# Nanobody variants against a LuxR family regulator

The target is a two-component transcriptional regulator of the LuxR family from Spirochaetales, possibly a single domain of it.

Target sequence: MAKTFYIVDDHELLRIGTISFIEKKSDWICKGNAGTPESELSDLALLSGGNMLPDLVISDLNFSGDDAGFDFIAKLHTLYPELKIIVYSMFFSAGMVQTAIQNGAAGYISKNAPSDELIECMENAFVQKELRENLVKFNSFTDALTQREKQVMALILQNLSNMQIAEKLQIRQRAVENYISSIYEKTGINDKKEFISQFGK

Starting nanobody (both chains are numbered sequentially): EVQLVESGGGLVKPGGSLRLSCAASGFTLSSYVMFWFRQAPGKEREFVSAIGLFGGVNYADSVKGRFTISRDNAKNSLYLQMNSLRAEDTAVYYCVTARLSPYELKYYWGQGTLVTVSS

Structure prediction before any mutation:
Amino acid sequence: MAKTFYIVDDHELLRIGTISFIEKKSDWICKGNAGTPESELSDLALLSGGNMLPDLVISDLNFSGDDAGFDFIAKLHTLYPELKIIVYSMFFSAGMVQTAIQNGAAGYISKNAPSDELIECMENAFVQKELRENLVKFNSFTDALTQREKQVMALILQNLSNMQIAEKLQIRQRAVENYISSIYEKTGINDKKEFISQFGK
Amino acid sequence: EVQLVESGGGLVKPGGSLRLSCAASGFTLSSYVMFWFRQAPGKEREFVSAIGLFGGVNYADSVKGRFTISRDNAKNSLYLQMNSLRAEDTAVYYCVTARLSPYELKYYWGQGTLVTVSS
């Protein structure tokens, strides 16, 4: 009945303090911790072999490499599809949240957040995956189109070709293609026919 | 303060129709992806439908062709038109959104409205 968690973070004092806070303020039980992803993988493999895999991992992101932290989240998600992964990072942006979710994270929270919100984030990791998938699909992390994107969107809805849009707006066709890609990313729709079907009259 | 208040639930016979409403306050509904979820007795919450900022929609396979999600921006309200109702549609229906705070992705759920499909 009590949920279990594992934490990986290269800051030992933060790791220990976070465990203590979570266990004092909730019924969550820590199953282990590590300072490196490699140690975490070894621990999780042993726990999984004993049928004792934790319900959730709190994972720091290491940005000293390019996408190493996000790639590790994707690896964990592939290895353990039922394992919930929340990112706990000094860095926070809409783009990072979207990338984390695309790589299989079930939540994202800043280390600058009020401490009580961490436990709420852990609980929210167990909402149905379709919620997060549709947030990514519909690009909910970008609230509004830019003015130029709105102009391009209006012309898409009039069923103009990319060349016709470029001519009307006095811009290069490559720029139109970039705007359209941005619009599709922001709206969660990835082709023109579907876009017109969903947003047209 | 963000609030979502569902209404329109009730008892309906198989094959019947209901329209659910969700009144939003504390935010502009049209600026966020909005969801309907449902929870049948003894089961986990399940996705029903979503509507994106610009009107793109998605439906669970079990409700496609029977349910229609929509919104009215002037009333700051979300709707679910439910047609051809079946016994397996019996559930508490929830209006849901997610908002990105300065620190985290936060989820907001309404209180739910009960739909019972029974003879």
């Amino acid at each position: 009945m009590a949920k279990t968690f594992y934490i990986v973070d290269d800051h030992e004092l933060l790791r220990i303090g976070t465990i203590s806070f979570i266990e004092k303020k909730s019924d969550w039980i820590c199953k282990g911790n590590a300072g490196t992803p490699e140690s975490e993988l070894s621990d999780l493999a042993l726990l999984s072999g004993g049928n004792m895999l934790p319900d959730l991992v709190i994972s720091d992101l290491n940005f000293s490499g390019d996408d190493a932290g996000f790639d590790f989240i994707a690896k964990l998600h592939t290895l353990y599809p039922e394992l919930k992964i929340i990112v706990y990072s000094m860095f926070f942006s809409a783009g990072m949240v979207q990338t984390a979710i695309q790589n299989g994270a079930a939540g994202y929270i800043s280390k600058n957040a009020p401490s009580d919100e961490l436990i709420e984030c852990m609980e929210n990791a167990f909402v149905q995956k379709e919620l997060r998938e549709n947030l990514v699909k519909f690009n909910s992390f970008t609230d509004a189109l830019t003015q130029r994107e709105k102009q391009v969107m209006a012309l898409i809805l009039q069923n103009l070709s990319n060349m016709q849009i470029a001519e009307k707006l006095q811009i290069r066709q490559r720029a139109v293609e970039n705007y359209i890609s941005s619009i599709y990313e922001k709206t969660g729709i990835n082709d023109k026919k579907e876009f017109i079907s969903q947003f047209g009259k | 303060e963000v609030q979502l208040v569902e209404s329109g639930g009730g008892l309906v016979k198989p094959g019947g129709s209901l329209r659910l409403s969700c009144a939003a306050s504390g935010f502009t509904l049209s600026s966020y992806v909005m969801f309907w979820f449902r929870q049948a007795p003894g089961k986990e919450r399940e996705f029903v439908s979503a509507i994106g900022l610009f009107g793109g929609v998605n439906y669970a396979d079990s409700v496609k062709g029977r349910f229609t999600i929509s919104r009215d921006n002037a009333k700051n309200s979300l709707y679910l038109q439910m047609n051809s109702l079946r016994a397996e549609d019996t559930a508490v229906y929830y209006c849901v959104t997610a908002r990105l705070s300065p620190y985290e992705l936060k989820y907001y759920w309404g209180q739910g409205t009960l739909v019972t499909v029974s003879s």

The structures and binding effects described here, however plausible, are computed predictions rather than measurements.

Trial 1. In this model, p.Ala50Thr in the binder's CDR2 appears to leave it worse at binding the target. Ala50 rests against target Asn134, and threonine keeps that contact while also reaching Phe138. The added contact brings no benefit, perhaps because a branched, partly polar side chain fits poorly where a methyl group suffices.

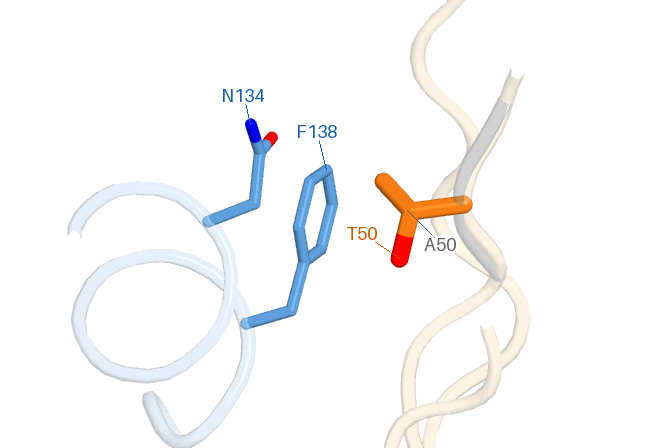
Close-up of p.Ala50Thr, with the old binder laid onto the new pose, the old side chain gray, the new one orange, and target Asn134 and Phe138 blue. The close-ups each come from a single predicted structure, whose polar contacts are dashed; the discussion ignores those that don't recur across predictions.

Trial 2. For p.Tyr103Leu in CDR3, predicted binding to the target is lower. Tyr103 forms a backbone hydrogen bond with target Ser110 and lies against Ser110, Asn112, Ala113 and Pro114. Leucine keeps everything except the Pro114 contact, which suggests that the reach and flat face of the ring matter here.

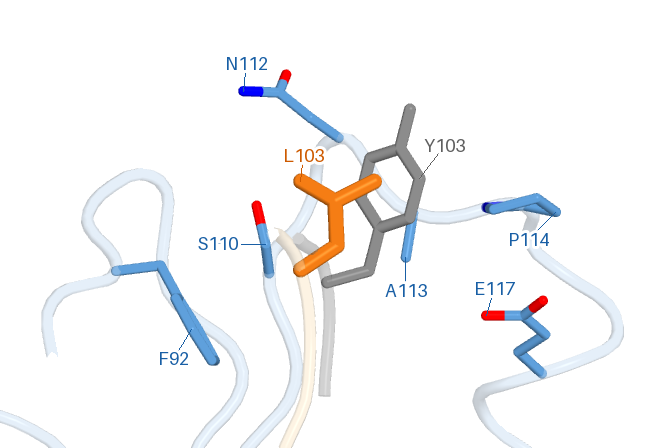
The p.Tyr103Leu mutation beside target Ser110, Asn112, Ala113 and Pro114.

Trial 3. For binding to the target, p.Leu53Asp in CDR2 is predicted to be inconsequential. Leu53 only grazes target Phe138, Ser140, Thr142 and Asp143, whereas aspartate hydrogen-bonds to Ser140. Binder Asn58 also gains a hydrogen bond to target Lys137, while binder Val33 loses contact with Ser140. The new bonds may merely replace bonds to water, and the mutation is not kept.

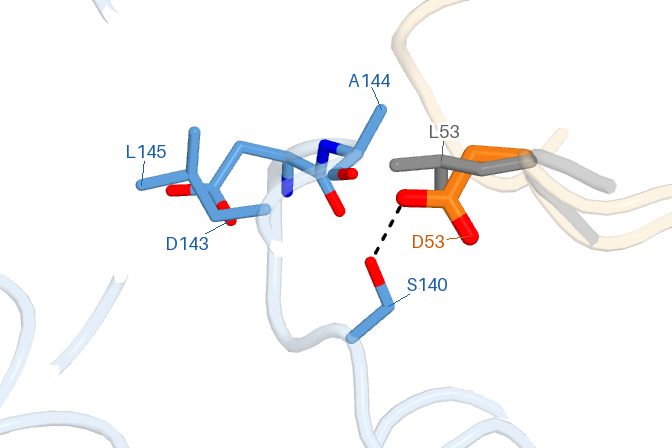
The p.Leu53Asp mutation near target Ser140 and Asp143, with the old binder laid onto the new pose.

Trial 4. Computed against the running best, p.Leu100Phe in CDR3 comes out flat for binding. Leucine contacts target Ala94, Val97 and Phe141, and phenylalanine trades Phe141 for Phe92. This nonpolar patch seems to accept either side chain, and leucine stays.

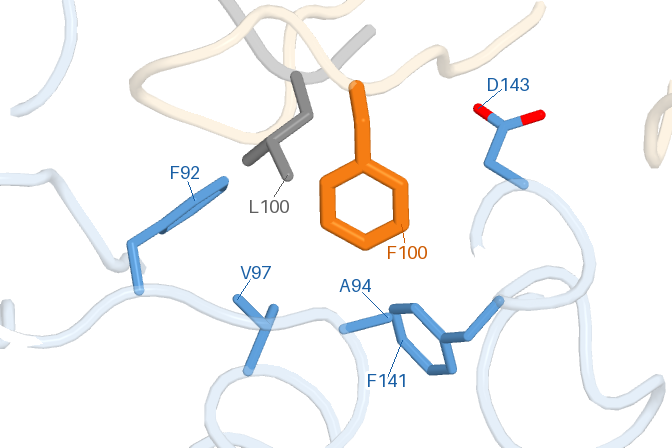
The p.Leu100Phe mutation among target Phe92, Ala94, Val97 and Phe141.

Trial 5. Modelling p.Leu100Pro at the same position suggests poorer binding to the target. Proline makes no lasting contact in place of those with target Ala94, Val97 and Phe141. The pose shifts, and binder Val33 leaves target Ser140. Proline is probably too short to cover the patch, and its constrained backbone may also distort the loop.

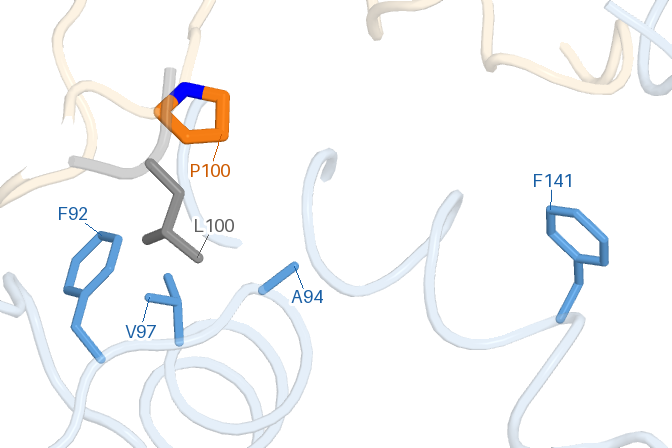
The p.Leu100Pro mutation with target Phe92, Ala94, Val97 and Phe141.

Trial 6. In this model, p.Leu105His in CDR3 appears to leave the binder far worse at binding the target. Leu105 sits against target Phe141, but the histidine variant cannot be placed reliably, so its contacts are unknown. A polar ring is plausibly costly to bury at this hydrophobic spot.

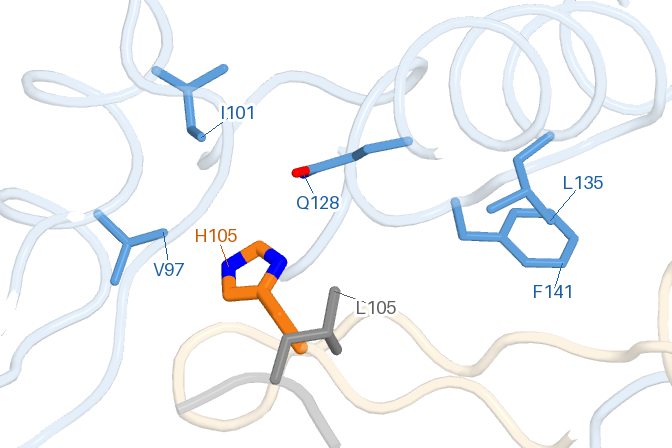
The p.Leu105His mutation with target Val97, Ile101, Leu135 and Phe141.

Trial 7. For p.Tyr107Asp in CDR3, predicted binding to the target is much lower. Tyrosine lies against target Asn124 and Leu131, while aspartate yields no trustworthy arrangement of the complex. The likely cost is twofold: a broad ring is removed, and a charge is introduced where a nonpolar contact belongs.

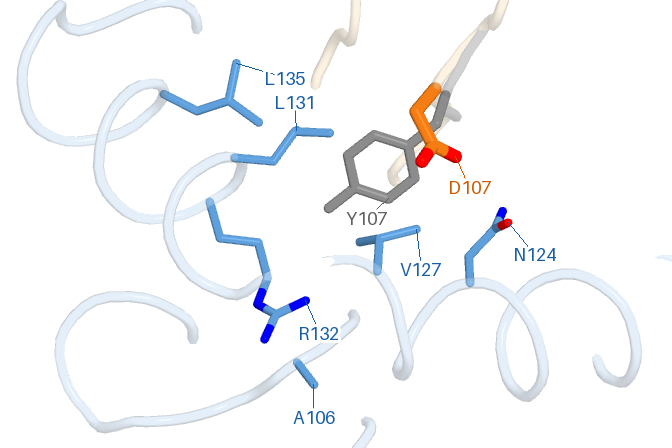
The p.Tyr107Asp variant laid onto the earlier design's pose, near target Asn124, Val127 and Leu131.

Trial 8. For binding to the target, p.Asn58Trp in CDR2 is predicted to be very harmful. Asn58 hydrogen-bonds to target Asn134 and touches Phe138. With tryptophan, the binder's position becomes uncertain. The large indole probably cannot reproduce the amide's hydrogen bond and may crowd the target helix.

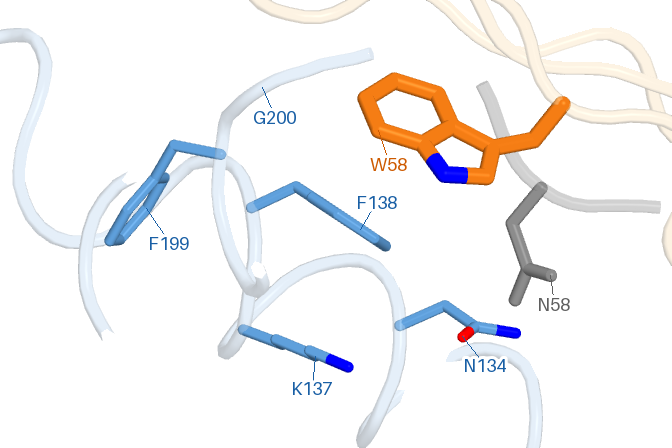
The p.Asn58Trp mutation beside target Asn134, Lys137 and Phe138.

Trial 9. Computed against the running best, p.Leu53Pro in CDR2 comes out positive for binding. Leucine skims the target around Phe138 and Ser140, and proline merely brushes Phe138, so the contacts do not explain the gain. Proline may steady a useful loop shape. This variant replaces the starting design as the running best.

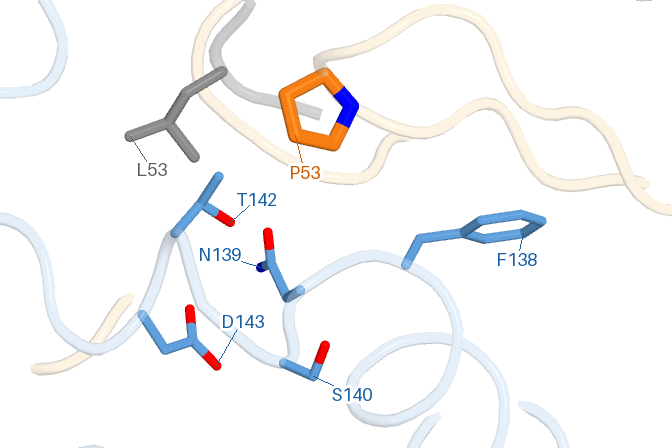
The p.Leu53Pro mutation near target Phe138, Ser140, Thr142 and Asp143.

Trial 10. Modelling p.Tyr107Phe in CDR3 suggests poorer binding to the target. In the running best, Tyr107 contacts target Asn124, Val127 and Leu131. Phenylalanine exchanges Asn124 for Leu135, and binder Phe54 loses its contact with target Phe199. Since only the hydroxyl is removed, that group may help seat the ring toward the polar Asn124.

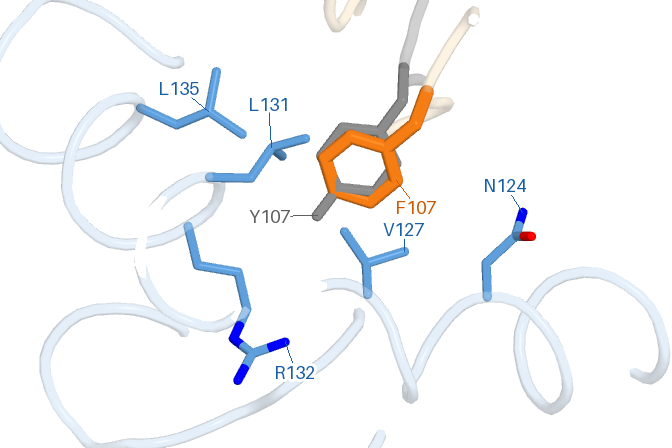
The p.Tyr107Phe mutation with target Asn124, Val127, Leu131 and Leu135.

Trial 11. In this model, p.Glu104Met in CDR3 appears to leave the binder better at binding the target. Glu104 touches target Ile109 but holds its negative charge near Glu117 and Glu120. Methionine fits against all three and Cys121, and binder Arg45 picks up a backbone hydrogen bond to target Gln128. A neutral, flexible side chain probably relieves repulsion while filling the site. The mutation joins Pro53 in the running best.

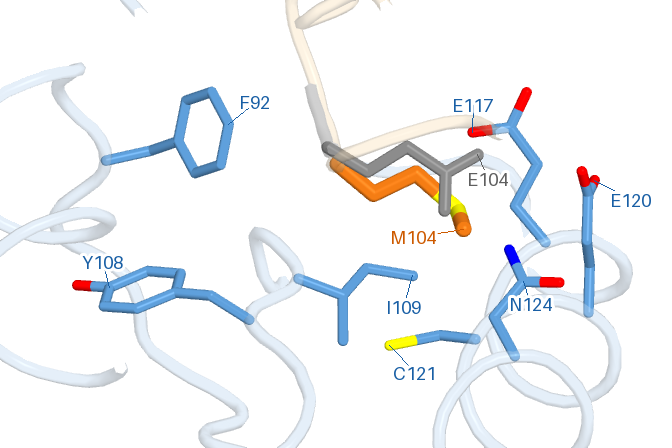
The p.Glu104Met mutation among target Ile109, Glu117, Glu120 and Cys121.

Trial 12. For p.Met104Asp at the same position, predicted binding to the target is lower. Of methionine's contacts, aspartate retains only target Ile109, and it puts a negative charge back near Glu117. Both acidic residues thus trail methionine, consistent with repulsion and less complete packing. Met104 stays.

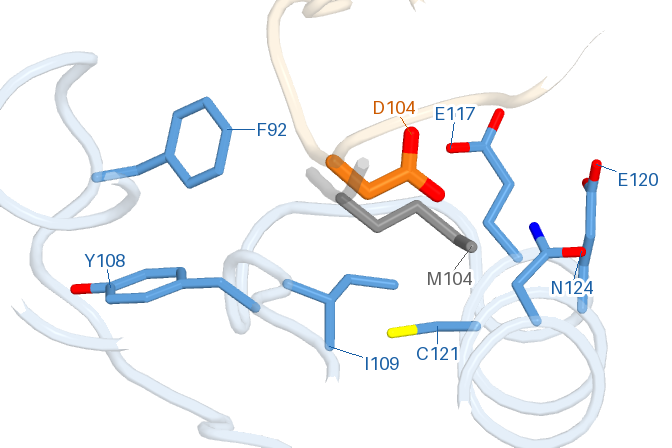
The p.Met104Asp mutation among target Ile109, Glu117, Glu120 and Cys121.

Trial 13. For binding to the target, p.Pro102Lys in CDR3 is predicted to be inconsequential. Proline and lysine each make only glancing contact with target Phe92. That such different residues fare alike suggests that this side chain contributes little to the interface. Proline is retained.

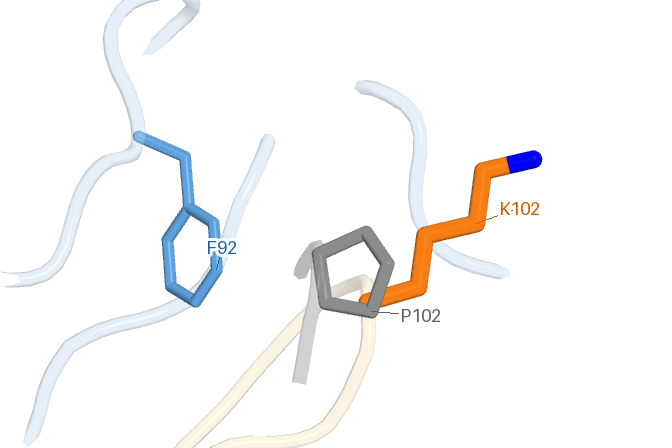
The p.Pro102Lys mutation near target Phe92.

Trial 14. Computed against the running best, p.Gly52Met in CDR2 comes out negative for binding. Glycine hardly reaches target Phe138, whereas methionine presses against it. Binder Ser31 gains a hydrogen bond to target Lys150, and binder Phe35 and Phe37 gain contacts with target Phe138 and Glu130, respectively. However, binder Val33 loses target Leu135 and Phe138, and Phe37 loses target Gln128. The added bulk seems to displace packing that is worth more than the replacements.

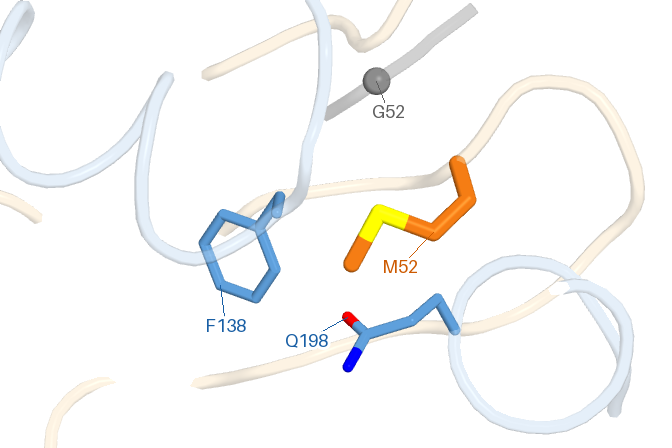
The p.Gly52Met mutation with target Phe138 and Gln198.

Trial 15. Modelling p.Arg99Gly in CDR3 suggests better binding to the target. Arginine has no persistent target contact and glycine only brushes target Phe141, so the main changes lie further along the loop. Binder Leu105 gains contact with target Val97 and a backbone-to-backbone hydrogen bond with Tyr108, while binder Tyr107 hydrogen-bonds to the backbone of target Ala106. In exchange, Leu105 leaves target Leu135, and target Glu117 loses both its contact with binder Met104 and its salt bridge with binder Lys106. Glycine's flexibility may let CDR3 settle along the target's strand. The mutation is carried forward with Pro53 and Met104.

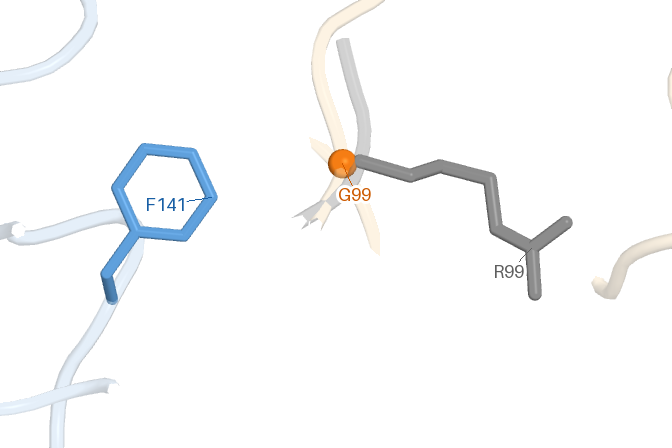
The p.Arg99Gly mutation near target Phe141.

Trial 16. In this model, p.Phe54Ile in CDR2 appears to leave the binder no better or worse at binding the target. Phe54 rests on target Met153 and Phe199, while isoleucine holds no stable contact. These ring contacts apparently add little, a reminder that a visible contact need not be an important one. Phenylalanine stays.

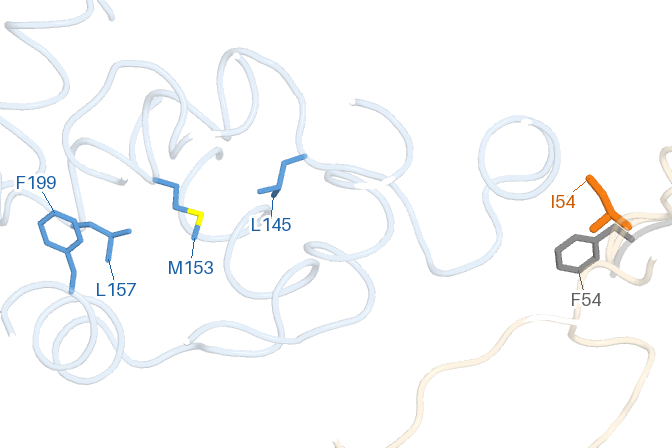
The p.Phe54Ile mutation with target Leu145, Met153, Leu157 and Phe199.

Trial 17. For p.Tyr107Glu in CDR3, predicted binding to the target is much lower. Glutamate still touches target Leu131 but loses Asn124, Val127 and the hydrogen bond to Ala106. Binder Arg45 also loses its backbone hydrogen bond to target Gln128. As with aspartate, a charged side chain seems a poor substitute for the ring on this largely nonpolar surface.

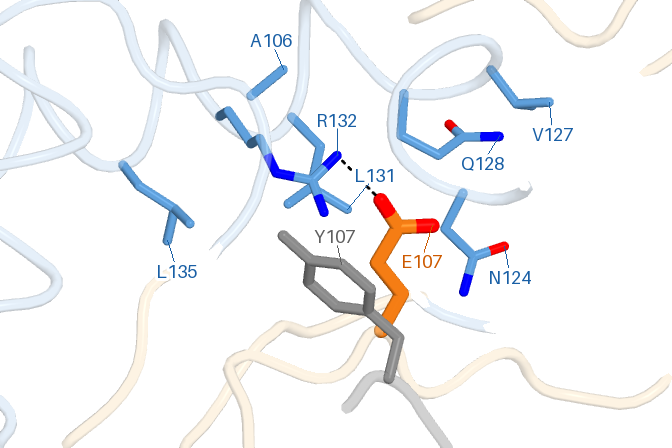
The p.Tyr107Glu mutation with target Ala106, Asn124, Val127 and Leu131.

The best design in the series carries p.Leu53Pro, p.Arg99Gly and p.Glu104Met. It is predicted to bind far better than the starting design, and its interface is modelled with confidence.

Final sequence: EVQLVESGGGLVKPGGSLRLSCAASGFTLSSYVMFWFRQAPGKEREFVSAIGPFGGVNYADSVKGRFTISRDNAKNSLYLQMNSLRAEDTAVYYCVTAGLSPYMLKYYWGQGTLVTVSS

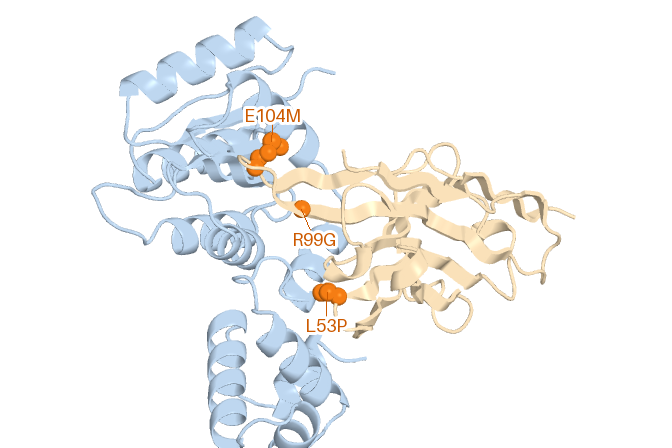
The whole final complex, with the target pale blue, the binder pale orange and the side chains that differ from the start as orange spheres.

The predictions favor a binder whose CDR3 combines nonpolar packing with hydrogen bonds to the target's backbone. Position 107 prefers tyrosine, apparently for both ring and hydroxyl, and position 105 prefers leucine against target Val97 and Phe141. Tyrosine at 103 spans the target from Ser110 to Pro114, while position 100 accepts either leucine or phenylalanine. At 104, neutral methionine suits the site beside target Glu117 and Glu120.

In CDR2, the predictions favor a compact hydrogen-bonding asparagine at 58 and small residues at 50 and 52, facing target Asn134 and Phe138. Binder Val33, Phe35, Phe37 and Phe47 also cover the target between Gln128 and Phe138, though no trial tests them. Proline at 53 and glycine at CDR3 position 99 are preferred, probably for their effects on loop shape, while positions 54 and 102 tolerate the substitutions tried.

The changes to avoid, on these predictions, are acidic residues at binder positions 104 and 107, histidine at 105, proline at 100, loss of the ring at 103, and added bulk at 50, 52 or 58.